The surface covered by this nanobody, on a bacterial FeS cluster biogenesis domain-containing protein, comprised the end of a helix, the acidic loop that follows it, and neighbouring strands bearing hydrophobic side chains. All structures were computed, and effects on binding were scored by a model rather than measured.

Target sequence: MNTLTDEYITLTAPAQTKIVELIGQVEEDIQGVRVYATPGGCSGVGFGMTFTDQIDETDSVLECEGFKVVIDSGALAHLQGVEIDYVDRGDGTSVFKFNNVTPVKDESACGGCASASTCG

Starting nanobody: EVQLVESGGGTVQPGGSLRLSCEVSGTPGYNLGRGWDRQAPGKQRELVATIYGKGRTEYADSVKGRFAISRDKDKNTVYLEMNNLKPEDTAVYYCDVEEIRDLNGPRLRSWGQGTQVTVSS

Backbone model:
């Protein structure tokens, strides 16, 4: 278990407030949230968030006011410099958004296929 | 899958009392609240009472002061004490649960099969 600081990953005040609210609503005794990586997104990686009360030896942990953010070892490198925000989607719902995500290495993902010799 | 097993319904005279129970199991998410809805014939389903995970309760205005919701965490059971029952309380009463799995996912709501409560003279 590695202890992180807010220099590695940050949460905005709205995000922290919403997580505290949700933990305070659930019946289960929850210590934190787990962030994990999924394939997809414009950066080639997406992230999910779920409640957790389990921390493995390989996890990294960010201590926050009233909860912990637990990060899988597979997600950790993708989250350096990332900001977790809580924003409106524009359809009346709100979501946790991951800002400043470093793209998976990709030389031509948004470019035309004709300019990339790998399209052949 | 969520399973909700309701009991305690029946027929009583006006002014009478009933206690509904609902045992909840099989929930894949985290519980945001448990409660009771009711639906009278020809009417829309209405929320009756909710108890949230940390014990805060909410009630429909029509039942405040007469109904009390409570829970037993060890038995995963929620109760609705119904006192001073009126003919207007006649309905099918449904146990419900609200859950969340992924913080960015939809909130999930499930209902039981319902138990009939009839208040008649």
């Amino acid at each position: 278990m590695n202890t992180l600081t807010d220099e590695y990953i940050t949460l905005t005040a709205p995000a922290q407030t919403k997580i505290v609210e949700l933990i305070g609503q659930v019946e289960e005794d929850i210590q934190g949230v787990r962030v994990y990586a999924t394939p997809g997104g414009c950066s080639g990686v997406g992230f999910g968030m779920t409640f957790t009360d389990q921390i493995d030896e390989t996890d990294s942990v960010l201590e926050c006011e009233g909860f912990k953010v637990v990060i899988d070892s597979g997600a950790l490198a993708h989250l350096q410099g990332v900001e977790i925000d809580y924003v409106d989607r524009g359809d009346g719902t709100s979501v946790f958004k991951f800002n400043n995500v470093t793209p998976v290495k990709d030389e031509s993902a948004c470019g035309g296929c004709a300019s990339a010799s790998t399209c052949g | 899958e969520v399973q909700l097993v309701e009991s305690g319904g029946g027929t009583v005279q006006p002014g009478g009392s009933l206690r509904l129970s609902c045992e909840v199991s099989g929930t894949p998410g985290y519980n945001l609240g448990r409660g009771w809805d009711r639906q009278a014939p020809g009417k829309q389903r209405e929320l009756v009472a909710t108890i949230y995970g940390k014990g805060r309760t909410e009630y429909a205005d029509s039942v405040k002061g007469r109904f009390a919701i409570s829970r037993d965490k060890d038995k995963n059971t929620v109760y609705l004490e119904m006192n001073n029952l009126k003919p207007e309380d006649t309905a099918v009463y449904y146990c419900d649960v609200e859950e969340i799995r992924d913080l960015n996912g939809p909130r999930l709501r499930s209902w039981g099969q319902g138990t009939q409560v009839t208040v008649s003279s």

Residues are numbered sequentially along each chain, not by an antibody scheme. At the start, the binder's CDR1 and CDR2 loops lay along target residues Gly24 to Ile30, while CDR3 met the strands around Met49, Phe51 and Phe96. Each design was made from, and compared with, the best one so far, termed the incumbent.

The first design carried Ile100→Tyr, at a CDR3 residue that rested against target Phe51. Predicted affinity decreased sharply. The model could not place the binder reliably, so the contacts offered no explanation, although a rigid aromatic ring may have been hard to accommodate beside Phe51.

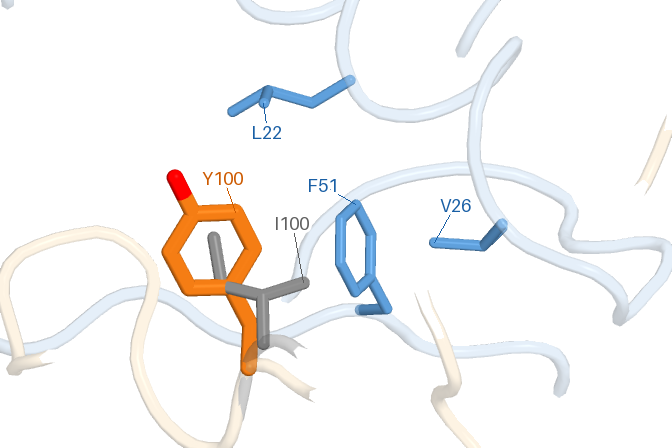
Ile100→Tyr, with the old side chain in gray, the new one in orange, and target Leu22, Val26 and Phe51 in blue. Only one of the repeated predictions is pictured each time, with dashes for its possible hydrogen bonds; the text counts only contacts that most of the models share.

Tyr30→Asn/Arg101→Glu altered two loops. In CDR1, Tyr30 lay against target Val26, Glu28, Ile30 and Phe51; in CDR3, the backbone of Arg101 hydrogen-bonded to target Thr50. The pair was predicted to impair binding, and no dependable pose emerged. A smaller residue at position 30 or added negative charge near an acidic target could have been responsible.

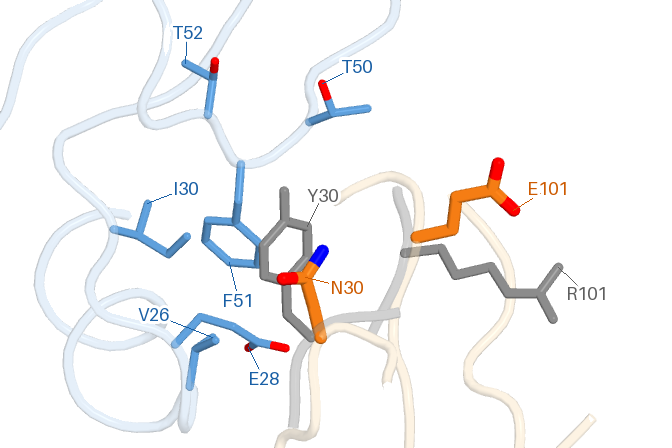
Tyr30→Asn/Arg101→Glu with target Val26, Glu28, Ile30, Thr50 and Phe51.

Gly29→Val/Tyr30→Phe removed the hydroxyl from the same tyrosine and enlarged its neighbour, which only grazed target Glu28. This design was inferior by the score. Phe30 retained target Glu28, Ile30 and Phe51 but lost Val26, and Val29 added no appreciable contact. The reduced packing may have outweighed a new hydrogen bond from binder Asp102 to the target Met49 backbone.

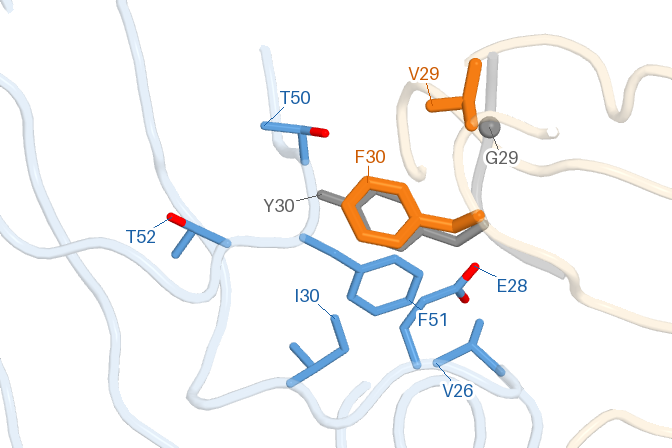
Gly29→Val/Tyr30→Phe with target Val26, Glu28, Ile30 and Phe51.

Tyr30→Arg/Asn31→Ile replaced the tyrosine together with Asn31, which touched target Glu27 and made backbone hydrogen bonds to Glu27 and Glu28. Predicted affinity increased, and this design became the incumbent. Arg30 preserved the tyrosine's packing and added salt bridges to target Glu28 and Asp53. Ile31 kept the contacts with Glu27 but not the bond to Glu28. Elsewhere, binder Leu32 and Arg107 engaged target Gln25, and binder Asp102 bonded to the Met49 backbone. Arginine plausibly suited a hydrophobic patch with an acidic rim, its aliphatic stem covering the patch and its charged tip reaching the rim, although the contributions of the two mutations were not separated.

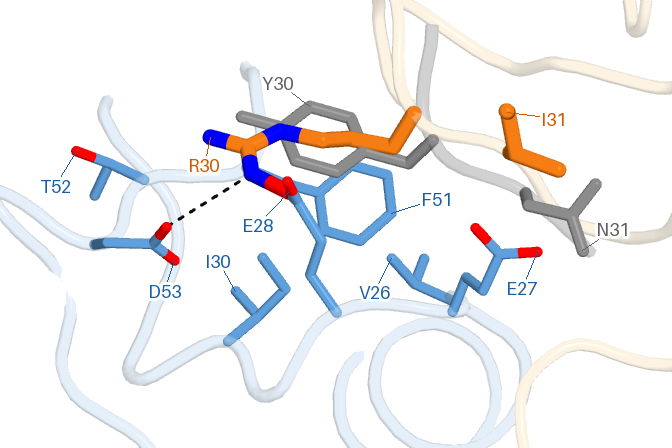
Tyr30→Arg/Asn31→Ile with target Val26, Glu27, Glu28, Ile30, Phe51 and Asp53.

Leu103→Tyr/Asn104→Phe was made on this new background. In CDR3, Leu103 sat in a pocket formed by target Leu22, Val33, Met49, Thr50, Phe51 and Phe96, pairing its backbone with that of Met49. Asn104 touched target Val95 and Phe96 and bonded to the latter's backbone. The variant was predicted to bind far more weakly. Tyr103 additionally reached target Ile19, while Phe104 met Gly48, Met49, Phe96 and Phe98 but lost the hydrogen bond. Binder Lys54, Arg71 and Asp102 each lost a polar contact, suggesting that the two rings had shifted the binder.

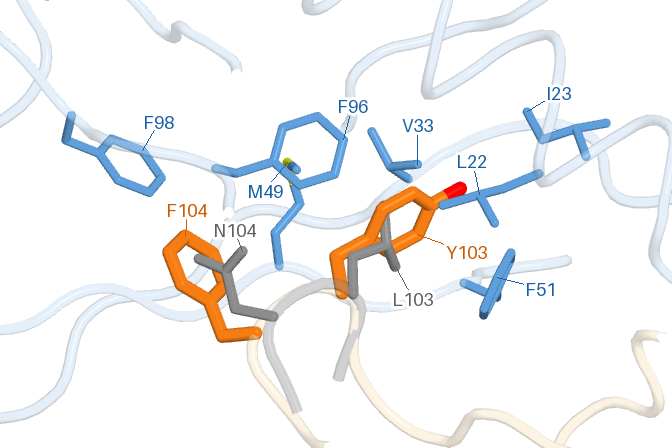
Leu103→Tyr/Asn104→Phe among target Leu22, Val33, Met49, Phe51, Phe96 and Phe98.

Gly53→Met/Ile100→Leu changed a CDR2 glycine that skimmed target Gln25, Val26 and Glu27, as well as the isoleucine on Phe51. The combination was predicted to be strongly deleterious. Leu100 still contacted Phe51, and Met53 pressed against Val26 and Glu27, but binder Leu32 left Gln25 and binder Lys54 lost its hydrogen bonds to the target backbone. A side chain at position 53 may have wedged CDR2 away from the target loop.

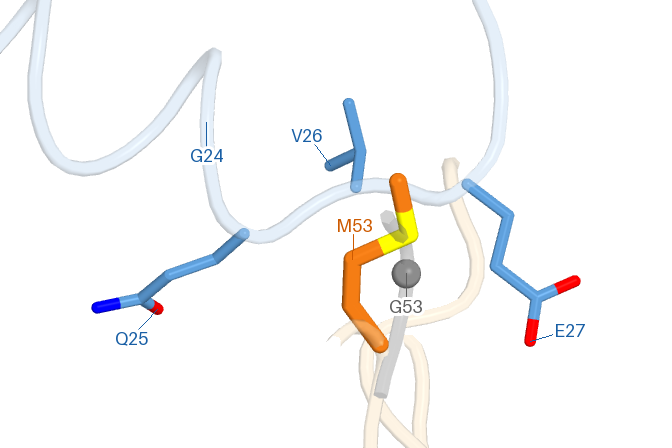
Gly53→Met beside target Gly24, Gln25, Val26 and Glu27.

Arg34→Asn/Lys54→Glu replaced two basic residues. Arg34 of CDR1 formed a salt bridge with target Glu27; Lys54 formed one with target Asp29, touched Gly24 and bonded to the backbones of Val26 and Glu28. Predicted affinity decreased. Asn34 made no lasting contact, Glu54 merely brushed Gly24 and Gln25, and binder Ile31 and Arg107 lost their hold on Glu27 and Gln25, respectively. Poorer charge complementarity with the acidic loop was the likely cause.

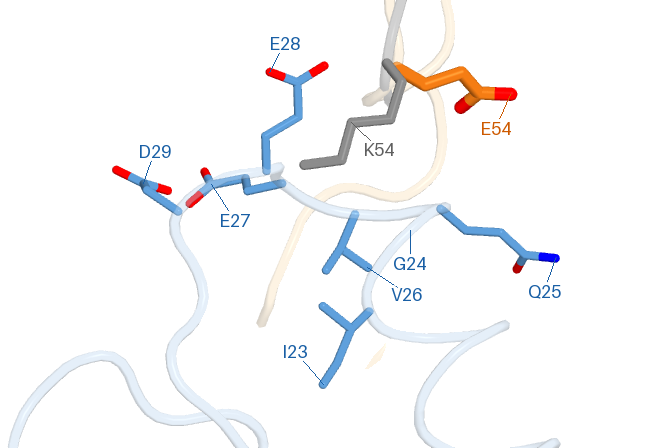
Lys54→Glu alongside target residues Ile23 to Asp29.

The single mutation Arg30→Leu exchanged the residue that spanned the patch around target Phe51 and paired with Glu28 and Asp53. Weaker binding was predicted. Leucine packed against the same residues but formed no salt bridges, and binder Leu32, Asp102 and Arg107 each lost a contact. This implied that the value of Arg30 went beyond hydrophobic coverage and probably included its charge.

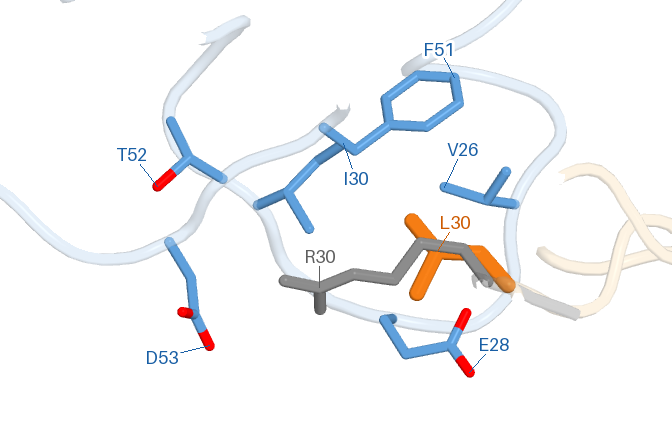
Arg30→Leu with target Val26, Glu28, Ile30, Phe51 and Asp53.

Arg30→Asn/Gly53→Ser put small polar residues in place of that salt-bridging arginine and the glycine bordering target Gln25 to Glu27. By the score, the design was markedly inferior. No binding arrangement was predicted with confidence, leaving the cause uncertain, but asparagine lacks both the reach and the charge of arginine, and serine may have crowded the target loop.

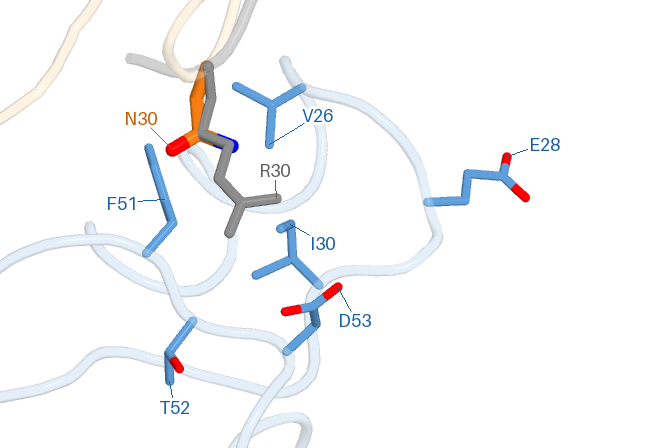
Arg30→Asn with target Val26, Glu28, Ile30, Phe51 and Asp53.

Leu103→Tyr was then made alone, in the pocket lined by target Leu22, Val33, Met49 and Phe96. It was predicted to impair binding severely, so the earlier accompanying change at position 104 was not needed for a large loss. Tyr103 kept the leucine's contacts and added target Ile19, and only the bond from binder Arg107 to Gln25 disappeared. These contacts did not explain the size of the effect; crowding or burial of a hydroxyl among nonpolar residues might.

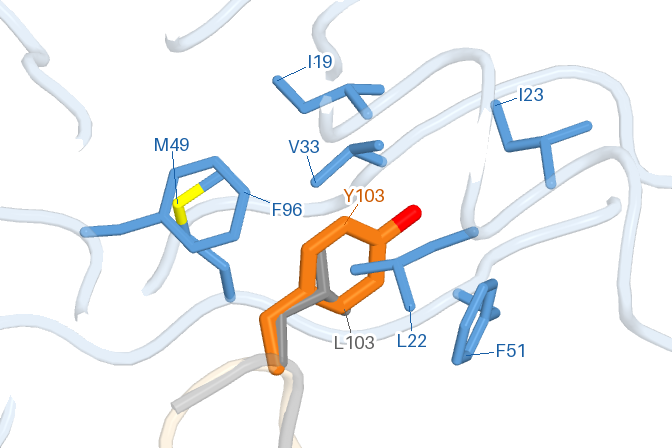
Leu103→Tyr among target Ile19, Leu22, Val33, Met49, Phe51 and Phe96.

Leu32→Tyr/Leu103→Glu changed the same pocket residue and a CDR1 leucine lying on target Gln25 and Val26. A large decrease in predicted affinity followed, and the complex could not be modelled reliably. Burying a carboxylate in a hydrophobic pocket would be expected to be costly, though the bulkier Tyr32 could also have contributed.

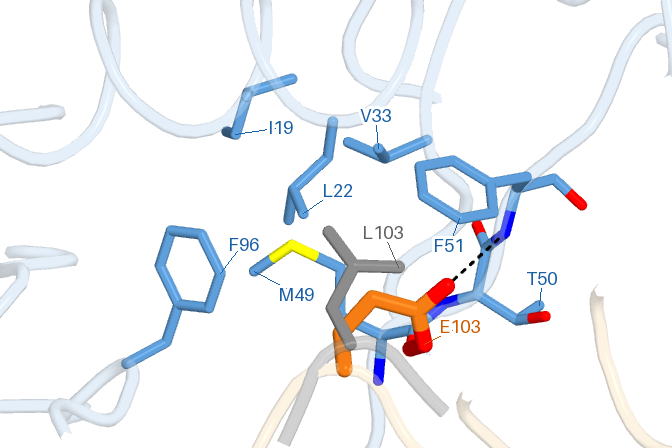
Leu103→Glu among target Ile19, Leu22, Val33, Met49, Phe51 and Phe96.

Lys54→Phe/Ile100→Leu replaced the lysine that bonded to target Val26, Glu28 and Asp29, along with the isoleucine on Phe51. The pair was predicted to be roughly neutral, and the incumbent was retained. Phe54 traded the lysine's contacts for packing against target Gln25, while Leu100 stayed on Phe51. Unless the mutations offset each other, the lysine's polar bonds were replaceable and Leu100 was tolerated, which pointed to Met53 as the liability in the earlier Leu100 design.

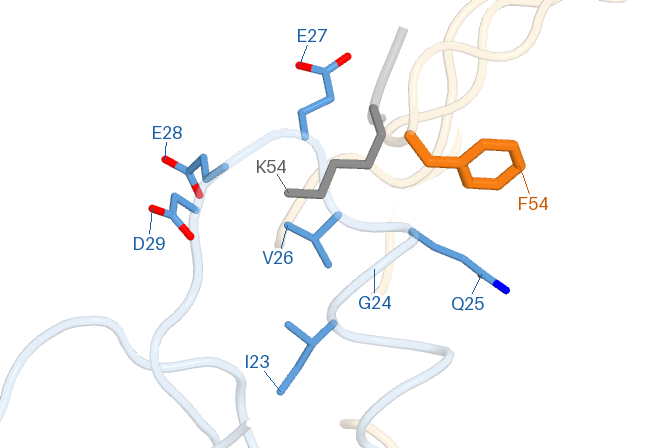
Lys54→Phe alongside target residues Ile23 to Asp29.

Asn104→Glu introduced a charge where CDR3 met target Val95 and Phe96. Predicted affinity was essentially unchanged, and the mutation was not carried forward. Glu104 kept both the packing and a hydrogen bond to the Phe96 backbone, although binder Asp102 lost its bond to Met49. The position apparently accepted either polar residue.

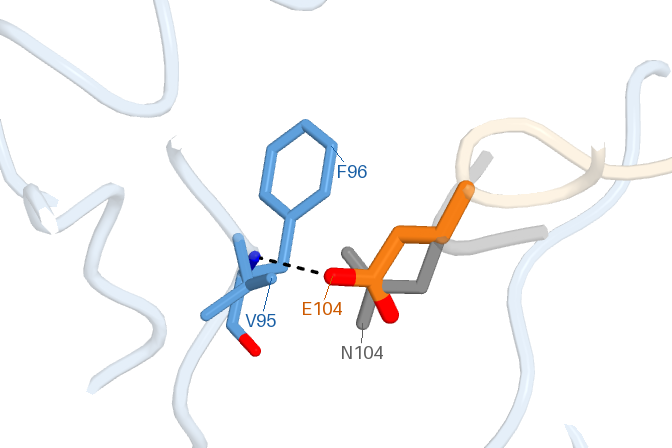
Asn104→Glu beside target Val95 and Phe96.

Ile100→Arg placed a long, basic side chain at the CDR3 contact with target Phe51. The design was predicted to bind more tightly and became the incumbent. Arg100 also lay against Phe51 and formed no salt bridge, so the contacts did not account for the gain. Its flexible stem may have fitted where a tyrosine ring had not, while its charge complemented the acidic target at longer range.

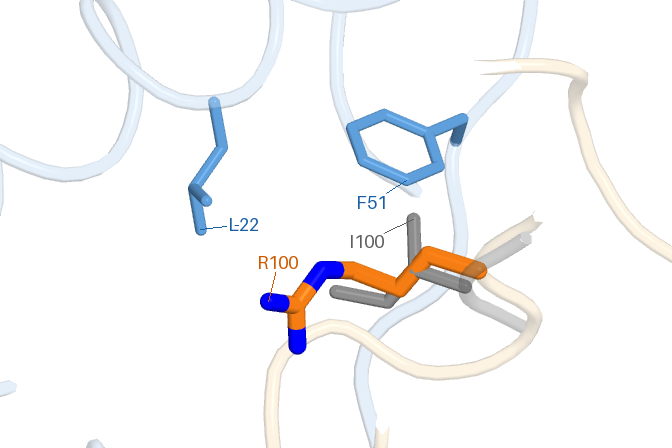
Ile100→Arg beside target Leu22 and Phe51.

With Arg100 in place, Leu103→Ile moved the branch point of the side chain enclosed by target Leu22, Val33, Met49, Thr50, Phe51 and Phe96. The mutation was predicted to be deleterious. Ile103 kept Leu22, Met49, Phe51 and the backbone pairing but lost Val33, Thr50 and Phe96, and a backbone bond from binder Arg101 to Thr50 did not compensate. The β-branched isomer seemingly filled the pocket less completely.

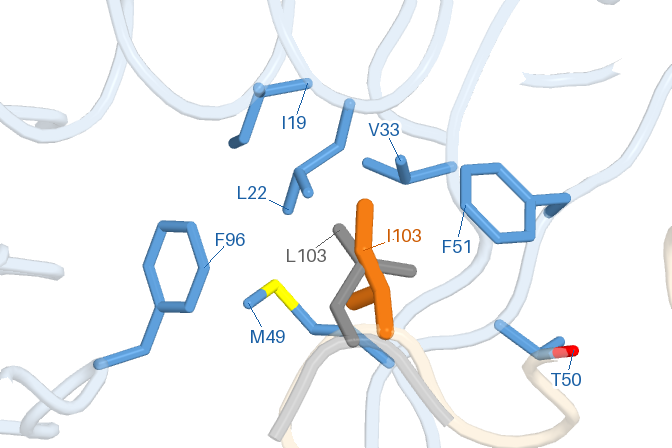
Leu103→Ile among target Leu22, Val33, Met49, Thr50, Phe51 and Phe96.

Gly53→Thr/Lys54→Asn altered adjacent CDR2 residues. In this incumbent, the glycine lightly touched target Gln25 to Glu27, and the lysine contacted only Gly24. Predicted affinity decreased greatly. Thr53 packed along Gln25 to Glu27 and bonded to the Gln25 backbone, whereas Asn54 had no stable partner. Since phenylalanine had seemed acceptable at position 54, the loss of glycine was the likelier cause, despite the added contacts.

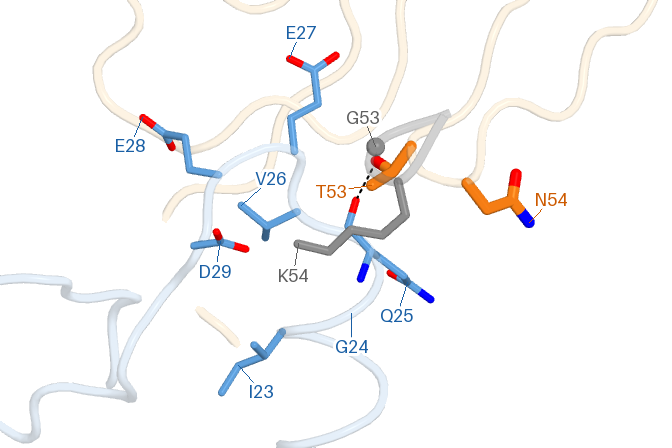
Gly53→Thr/Lys54→Asn alongside target residues Ile23 to Asp29.

Asp102→Glu/Leu108→Val made two conservative changes in CDR3. Asp102 hydrogen-bonded to target Tyr36 and the Met49 backbone, while Leu108 had no persistent contact with the target. The pair was predicted to improve binding and was adopted. Glu102 kept both bonds and also packed against Tyr36; Val108 remained out of contact. The extra methylene of glutamate offered a plausible reason, although an indirect effect of Val108 on the loop could not be excluded.

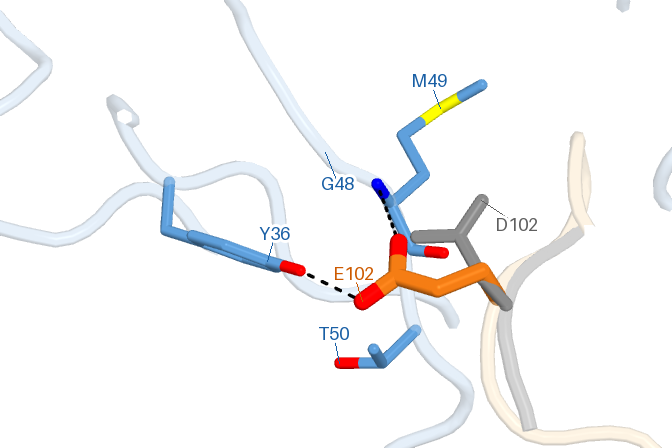
Asp102→Glu with target Tyr36, Gly48, Met49 and Thr50.

The best design overall thus carried Tyr30→Arg/Asn31→Ile/Ile100→Arg/Asp102→Glu/Leu108→Val. It was far superior to the starting nanobody by the score, and its interface was modelled with confidence.

Final nanobody: EVQLVESGGGTVQPGGSLRLSCEVSGTPGRILGRGWDRQAPGKQRELVATIYGKGRTEYADSVKGRFAISRDKDKNTVYLEMNNLKPEDTAVYYCDVEERRELNGPRVRSWGQGTQVTVSS

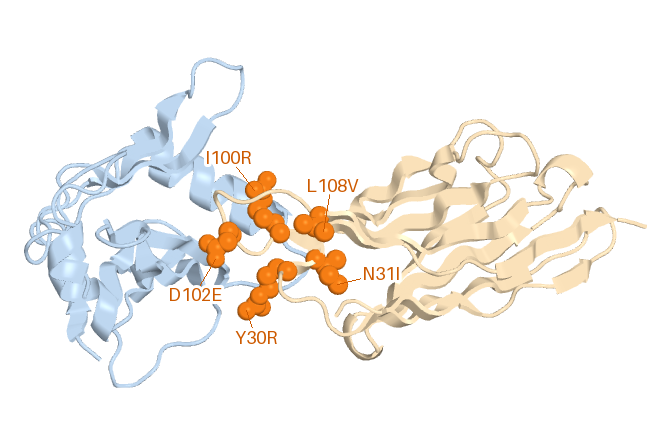
The whole final complex, with the target in pale blue, the binder in pale orange, and side chains that differ from the start as orange spheres.

Taken together, the predictions favored a closely fitted hydrophobic anchor combined with positive charge. The anchor was binder Leu103, seated among target Leu22, Val33, Met49, Phe51 and Phe96, with its backbone paired to Met49. Beside it, they favored glutamate at binder position 102, against target Tyr36 (tested only with Val108), and accepted asparagine or glutamate at 104. Arginine was preferred at binder position 100, on target Phe51, and at 30, where it both packed and reached target Glu28 and Asp53. Binder Ile31, Arg34 and the framework residues Arg71 and Lys73 surrounded target Glu27, and Leu32 covered Gln25 and Val26. Glycine appeared best kept at binder position 53, as every design replacing it scored far lower, although each carried a second mutation. The predictions disfavored aromatic, acidic or β-branched residues at 103, tyrosine at 100, shorter uncharged residues at 30, and the exchange of positive for negative charge opposite the target's acidic loop.